User: The target is a phosphoribosyltransferase domain-containing protein from Bacteroidota.

Target sequence: MLRELIHLFYPRLCIACNGNLLHNETFLCTGCLFHLPQTHFHTLPENPIAKTFWGRLPVQHAMAFLFFKKGNSVQHILHEIKYKNNTDLAQFIGRYYGSILKQNMLHWDAVAAIPLHKSKLKKRGYNQSGLIAKGLAEALGVEDISNSLLRLKATETQTRKHRFERWENVEEVFMLDEPALFEGKHVLLVDDVITTGATLEACGKAILAAPGTTLSVACIAYANT

Starting minibinder: SPSLNYTEEEQEDILRRIQEVAKGGGEDAETARMMLEVWEKHKGTPKKSYPYYYMNQYLLQLQ

Predicted starting complex, target first:
């Protein structure tokens, strides 16, 4: 009764096409899910994301799930995750991507998300990359060790480039809280969107400080420009 | 992986310098205090303590 009433006022609509969802569909209709603009970069070792990290961060795999294009379904998905607090969608996307990666016989020992600073997490209530990583870890059948990865800067660091002509680059400060959880593992580091790769590089370097670690990176969206 | 073979003297210097940053104010002091919290959790495993690595990397960035 209440659920049927809710559907009259709040219909279950596909995030991508706004069509009505069938009973066995969640977030995206089957057609939109099938037509997601996948990069398949997990099958392409020399993809644009891998080239971004060449000489900067030693990664085994660098990949993205989807091509971002202004006005496409991916923009709607990312908007829903970021601005509509759709935590279940974030986890669903992670599970869906993780099932694809598992079918391609890629192996990781653990998944970790780029952390938010404690103050931003308190304000927002959740970490979008954390929910994506949770979904990935579930589908891959591996640990989610995101909670052992710390981000130690809360606010935009003022640059000191104009002071005594000295540069201070302390914008990204990451640290392992429990390095033993990382030691000897191939870790999949997850973010929602890649821009310059600076955040992934800084966080990845913090992970690689643990002995015997190897690193892969993944994001949900890549903007082909 | 990076080398974590700090001498006892290097470890003491790194810790002292982070403690000085922590006495100040602002975001740098808060960051240093958070590193000291992790250091406190792991003291007693000093030979390859990861807190000294992260503390030293932060001090280098502040230069």

All structures and binding effects discussed here are computed predictions, not measurements.

What do the binder mutations T31Y and H42Y do in the first trial?

Model: Together they are expected to hurt, so the starting design remains the parent, the design that new mutations build on. In its helix 2, T31 and H42 hydrogen-bond to the backbone of target L152 and D177, respectively. Two bulky tyrosines may not fit there, but the variant cannot be placed reliably, so its contacts are unknown.

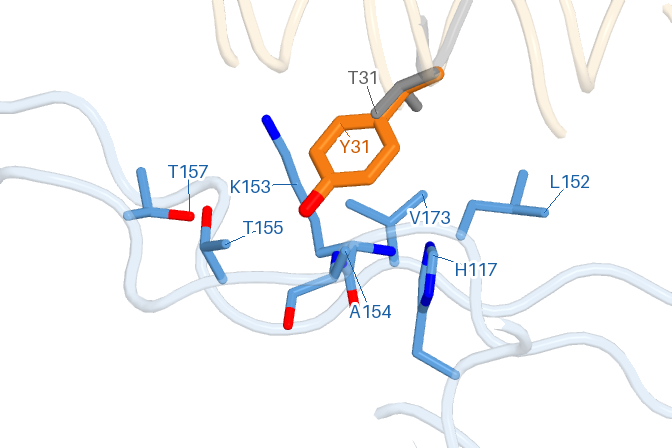
T31Y overlaid on the parent's pose near target L152, K153 and A154, with the old side chain gray, the new one orange and target residues blue. The close-ups each come from a single predicted structure, whose polar contacts are dashed; the text goes by what most predictions agree on, which may be fewer bonds.

User: What about P2S with L62F?

Model: This pair is predicted to be harmless but no improvement, and is not kept. P2, in the binder's opening loop, rests against target A209, while serine finds no lasting partner. Position 62 in helix 3 has none as either leucine or phenylalanine.

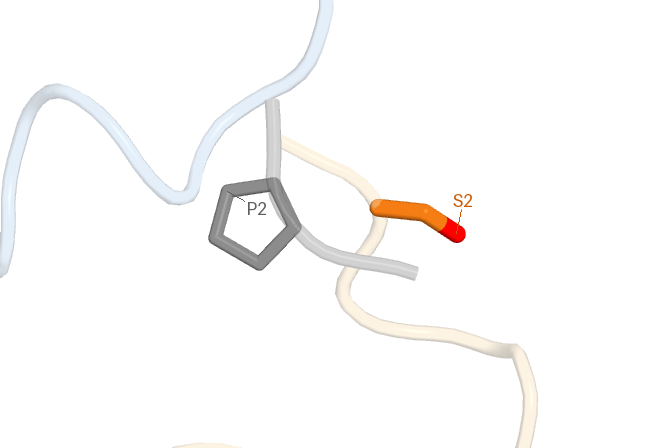
P2S, with the old binder overlaid on the new pose and no target residue near enough to draw.

User: How do E27W and V38F fare?

Model: They are predicted to be very harmful, and the parent stands. In binder helix 2, E27 lies against target K153 and hydrogen-bonds to A154 and T155, while V38 touches target M175. Large rings could disrupt those bonds or crowd M175, but with no dependable model of the complex, neither explanation is established.

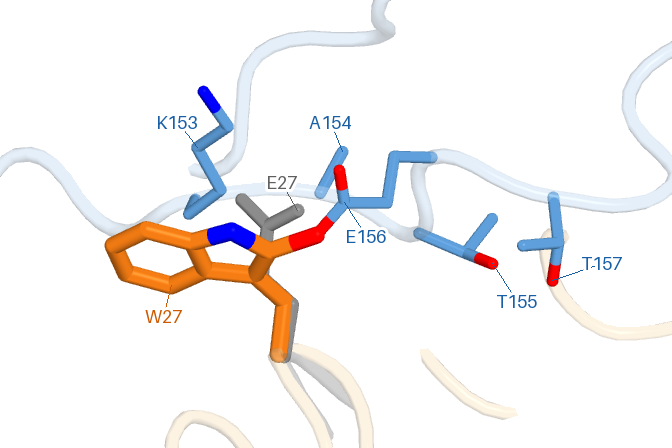
E27W beside target K153, A154 and T155.

User: And M35L with Q63L?

Model: These are expected to hurt badly and are dropped. M35 in binder helix 2 spans target L152 and M175, whereas the terminal Q63 has no stable contact. Branched leucine may lack methionine's reach, though the variant's placement is uncertain and neither mutation is tested alone.

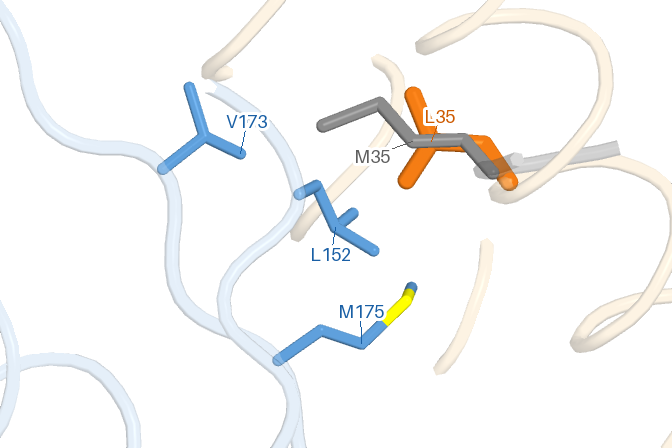
M35L among target L152, V173 and M175.

User: What happens with K47S and P51V?

Model: The pair is predicted to be helpful, and the variant becomes the parent. In binder helix 3, S47 meets target P179, where lysine has no steady partner, and V51 only grazes target M175, which proline rests against. Elsewhere, binder L4 reaches target P211, the salt bridge to target K153 passes from D28 to E27, and T31's hydrogen bond moves to the backbone of K153. The binder seems to settle differently, but neither mutation can be credited alone.

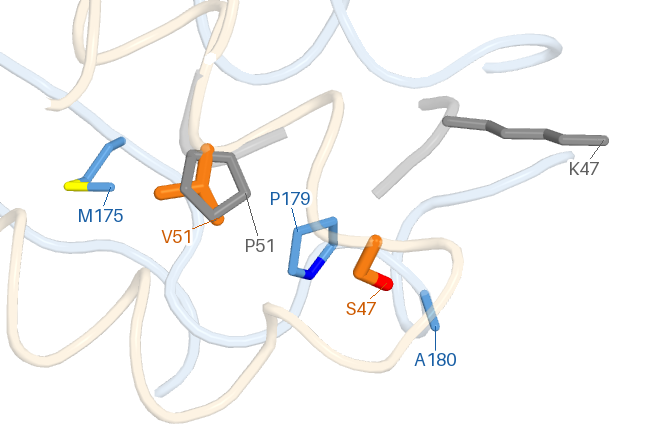
K47S and P51V near target M175, P179 and A180, with the old binder overlaid on the new pose.

User: What does T31Q do?

Model: It is predicted to be neutral, so threonine stays. The longer glutamine touches target L152 and K153, hydrogen-bonding to the backbone of L152 instead of K153. Binder E27 and Y50 each gain some contacts and lose others, and these exchanges may cancel out.

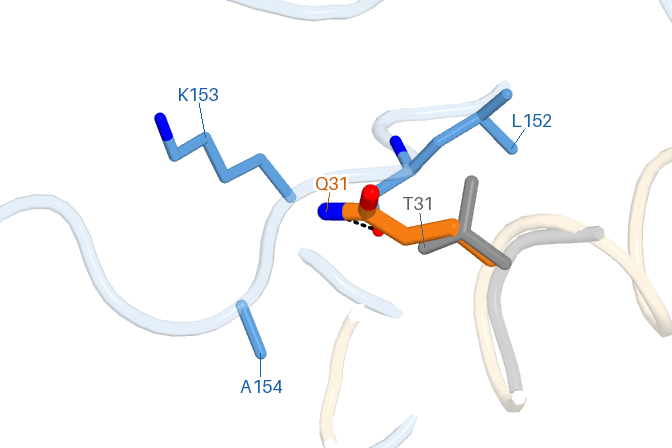
T31Q next to target L152, K153 and A154.

User: And Q19E?

Model: Little change is expected, and the mutation is not carried forward. It adds a negative charge to binder helix 1, where neither side chain steadily engages the target.

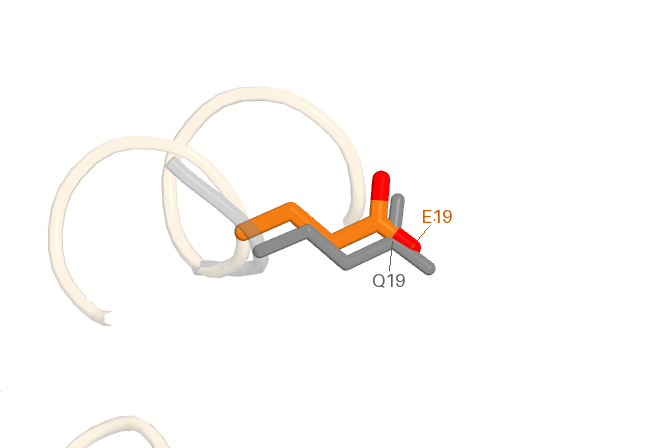
Q19E, with no target residue close enough to show.

User: How about S47D with Q63N?

Model: They are predicted to be harmless, without benefit, so the parent is unchanged. Binder D47 trades serine's contact with target P179 for a place near the similarly charged target E183, and binder E27 loses its salt bridge. Position 63 stays disengaged. These changes look unfavorable, so the contacts do not explain the even result.

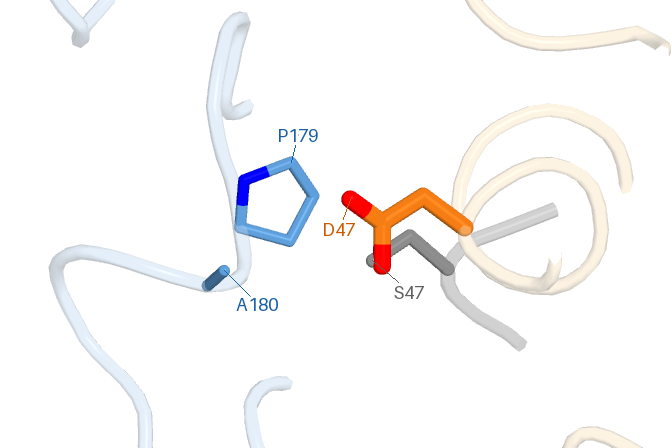
S47D near target P179 and A180.

User: What comes of V51W?

Model: This mutation is expected to hurt, and valine is retained. Where valine just brushes target M175, tryptophan lies across M175, D177 and P179, while binder S47 loses its hold on P179. The large ring may crowd its neighbors, so touching more of the target need not mean a better fit.

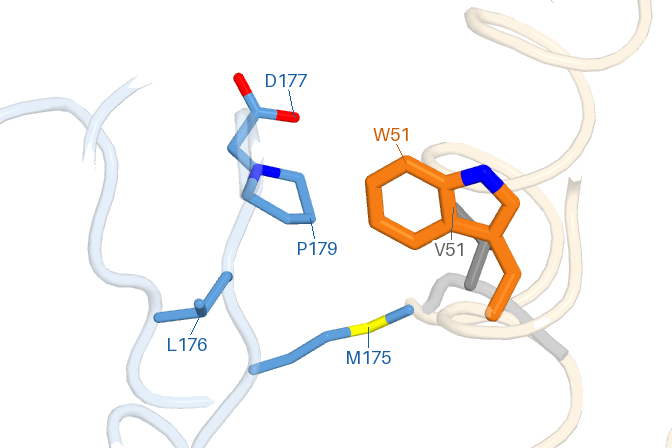
V51W against target M175, D177 and P179.

User: What about S1Q together with T31V?

Model: They are expected to help, and both enter the parent. At the binder's tip, serine has no regular partner, but the longer Q1 hydrogen-bonds to the backbone of target L208 and T213. V31 gives up threonine's hydrogen bond and sits against target L152 and K153, whose hydrocarbon portions plausibly suit a nonpolar neighbor. Binder M34 also reaches target K118, and E27 swaps its salt bridge for a bond to the backbone of target A154. Either mutation could account for the gain.

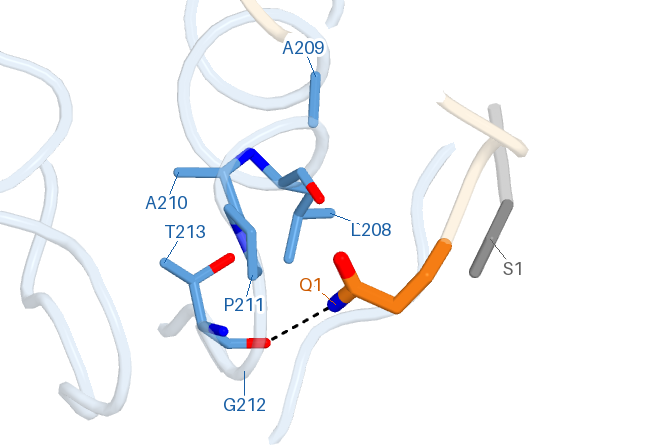
S1Q beside target L208, P211 and T213.

User: How does Y54M fare?

Model: It is predicted to be very helpful, giving a new parent. In binder helix 3, both tyrosine and methionine contact target M175 and A206, so the partners alone do not explain the gain. A flexible, nonpolar chain may fit this hydrophobic patch better than a rigid ring bearing a hydroxyl.

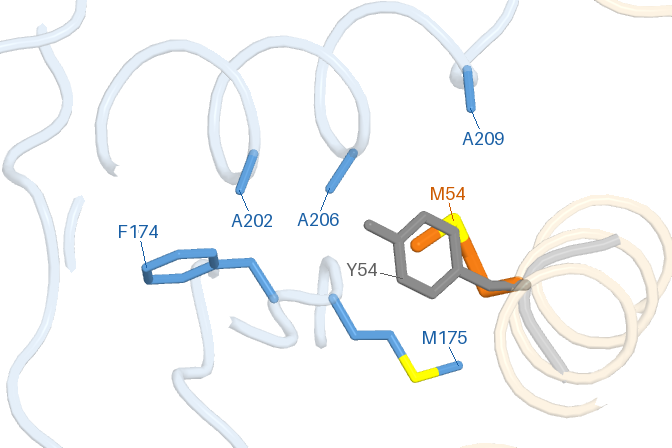
Y54M among target F174, M175, A206 and A209.

User: And V38A with M54V?

Model: That combination is predicted to be harmful and is set aside. Binder A38 still touches target M175, as does V54, but V54 no longer reaches target A206. Binder M34, M35 and H42 also lose contact with target K118, M175 and E178, respectively. Shortening both side chains probably loosens the interface, though their shares cannot be separated.

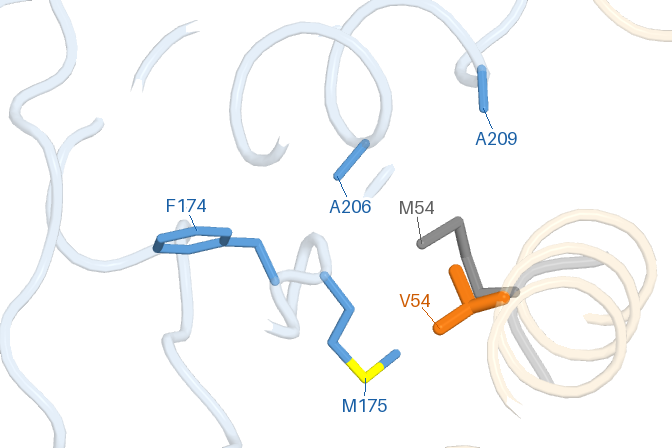
M54V near target M175, A206 and A209.

User: What does Q61R change?

Model: It is expected to make little difference, so glutamine remains. Q61 in binder helix 3 touches and hydrogen-bonds to target E171. Arginine stays against E171 but bonds to the backbone of target E171 and E172, apparently an even trade, with no salt bridge despite the opposite charges.

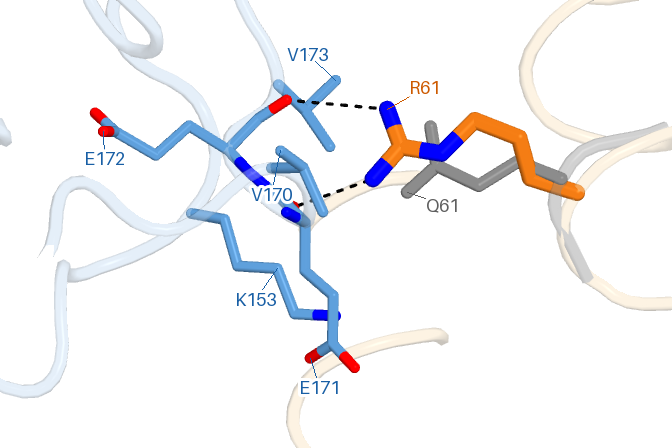
Q61R beside target E171, E172 and V173.

User: What about Y50W?

Model: Y50W is expected to hurt greatly and is not adopted. In binder helix 3, Y50 nestles among target L176, P179, A209 and A210 and hydrogen-bonds to the backbone of both L176 and A206. Tryptophan keeps those neighbors and adds target M175, but loses the L176 bond. Tyrosine's hydroxyl can both donate and accept, whereas tryptophan's ring NH only donates, which may explain the loss along with the extra bulk.

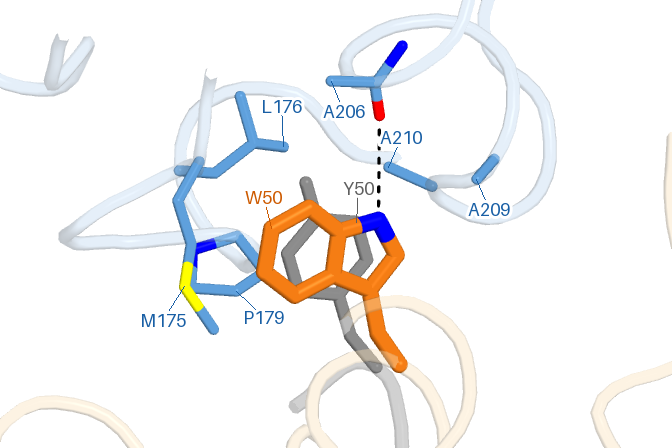
Y50W surrounded by target L176, P179, A206, A209 and A210.

User: How do L4M and V38I do?

Model: The pair is predicted to be harmless but brings no advance, and the parent stays. In the binder's opening loop, position 4 shifts from target P211 to A209. Isoleucine at 38 meets target M175 as valine does, suggesting room for a slightly larger aliphatic group.

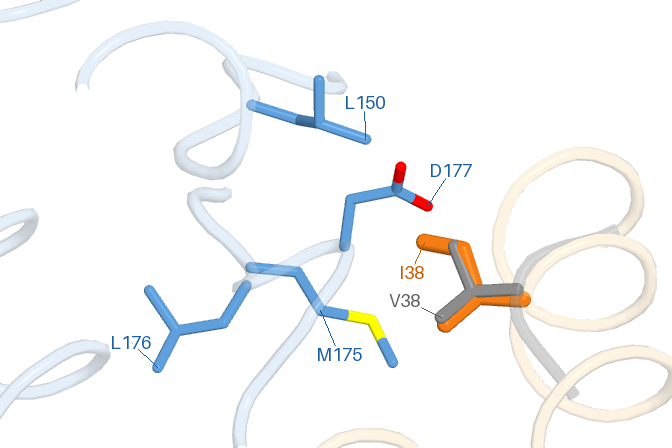
V38I near target L150, M175 and D177.

User: And E27I with H42F?

Model: These mutations are predicted to be very harmful and are discarded. Binder I27 still touches target K153, and F42 lies along target D177, E178 and P179. However, neither nonpolar side chain can replace the hydrogen bonds from E27 and H42 to the backbone of target A154 and D177. Binder M34 also loses target K118. The missing bonds are a likely cause, though the trial does not show which matters more.

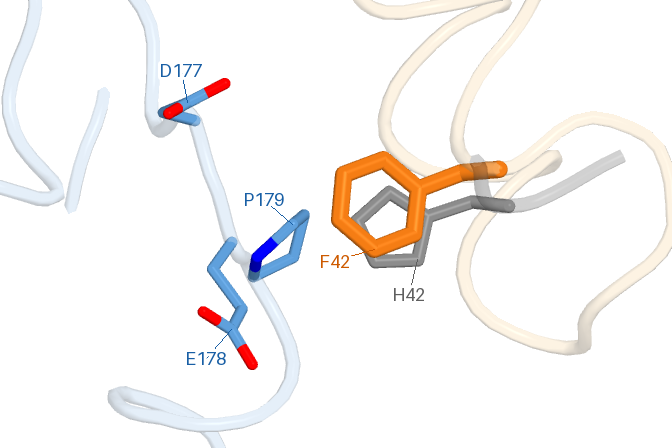
H42F alongside target D177, E178 and P179.

User: Which design comes out best overall?

Model: The one carrying S1Q, T31V, K47S, P51V and Y54M. Together these are expected to help greatly relative to the start, and the interface is modelled with confidence.

Its sequence: QPSLNYTEEEQEDILRRIQEVAKGGGEDAEVARMMLEVWEKHKGTPSKSYVYYMMNQYLLQLQ

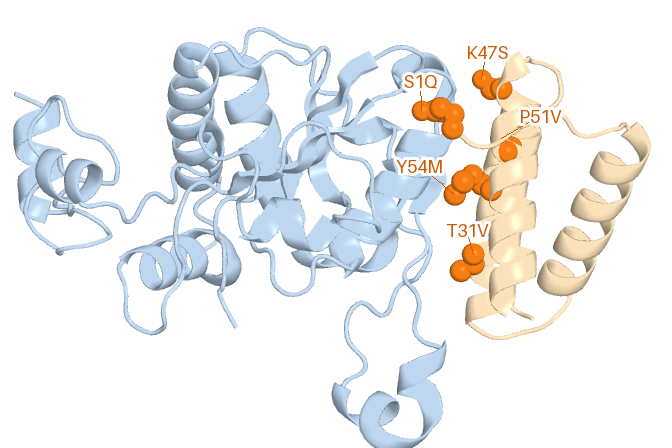
The whole final complex, with the target pale blue, the binder pale orange and side chains that differ from the start as orange spheres.

User: What does this target want from a binder?

Model: The predictions favor moderately sized nonpolar side chains over target L152, M175 and A206, supplied by binder V31, M34, M35, V38, V51 and M54. Methionine at 54 has the clearest support, since it is tested alone.

Around that patch, they favor side chains that hydrogen-bond to the target's backbone: binder Y50 to L176 and A206, E27 to A154, H42 to D177, and possibly Q1 to L208 and T213. Binder positions 2, 19, 61 and 62 tolerate the substitutions tried.

The predictions argue against tryptophan at binder positions 50 and 51. With less certainty, because the mutations come in pairs, they also argue against aromatic rings at 27, 31 and 38, leucine at 35, shorter side chains at 38 and 54, and replacing the polar E27 and H42 with groups that cannot keep their hydrogen bonds.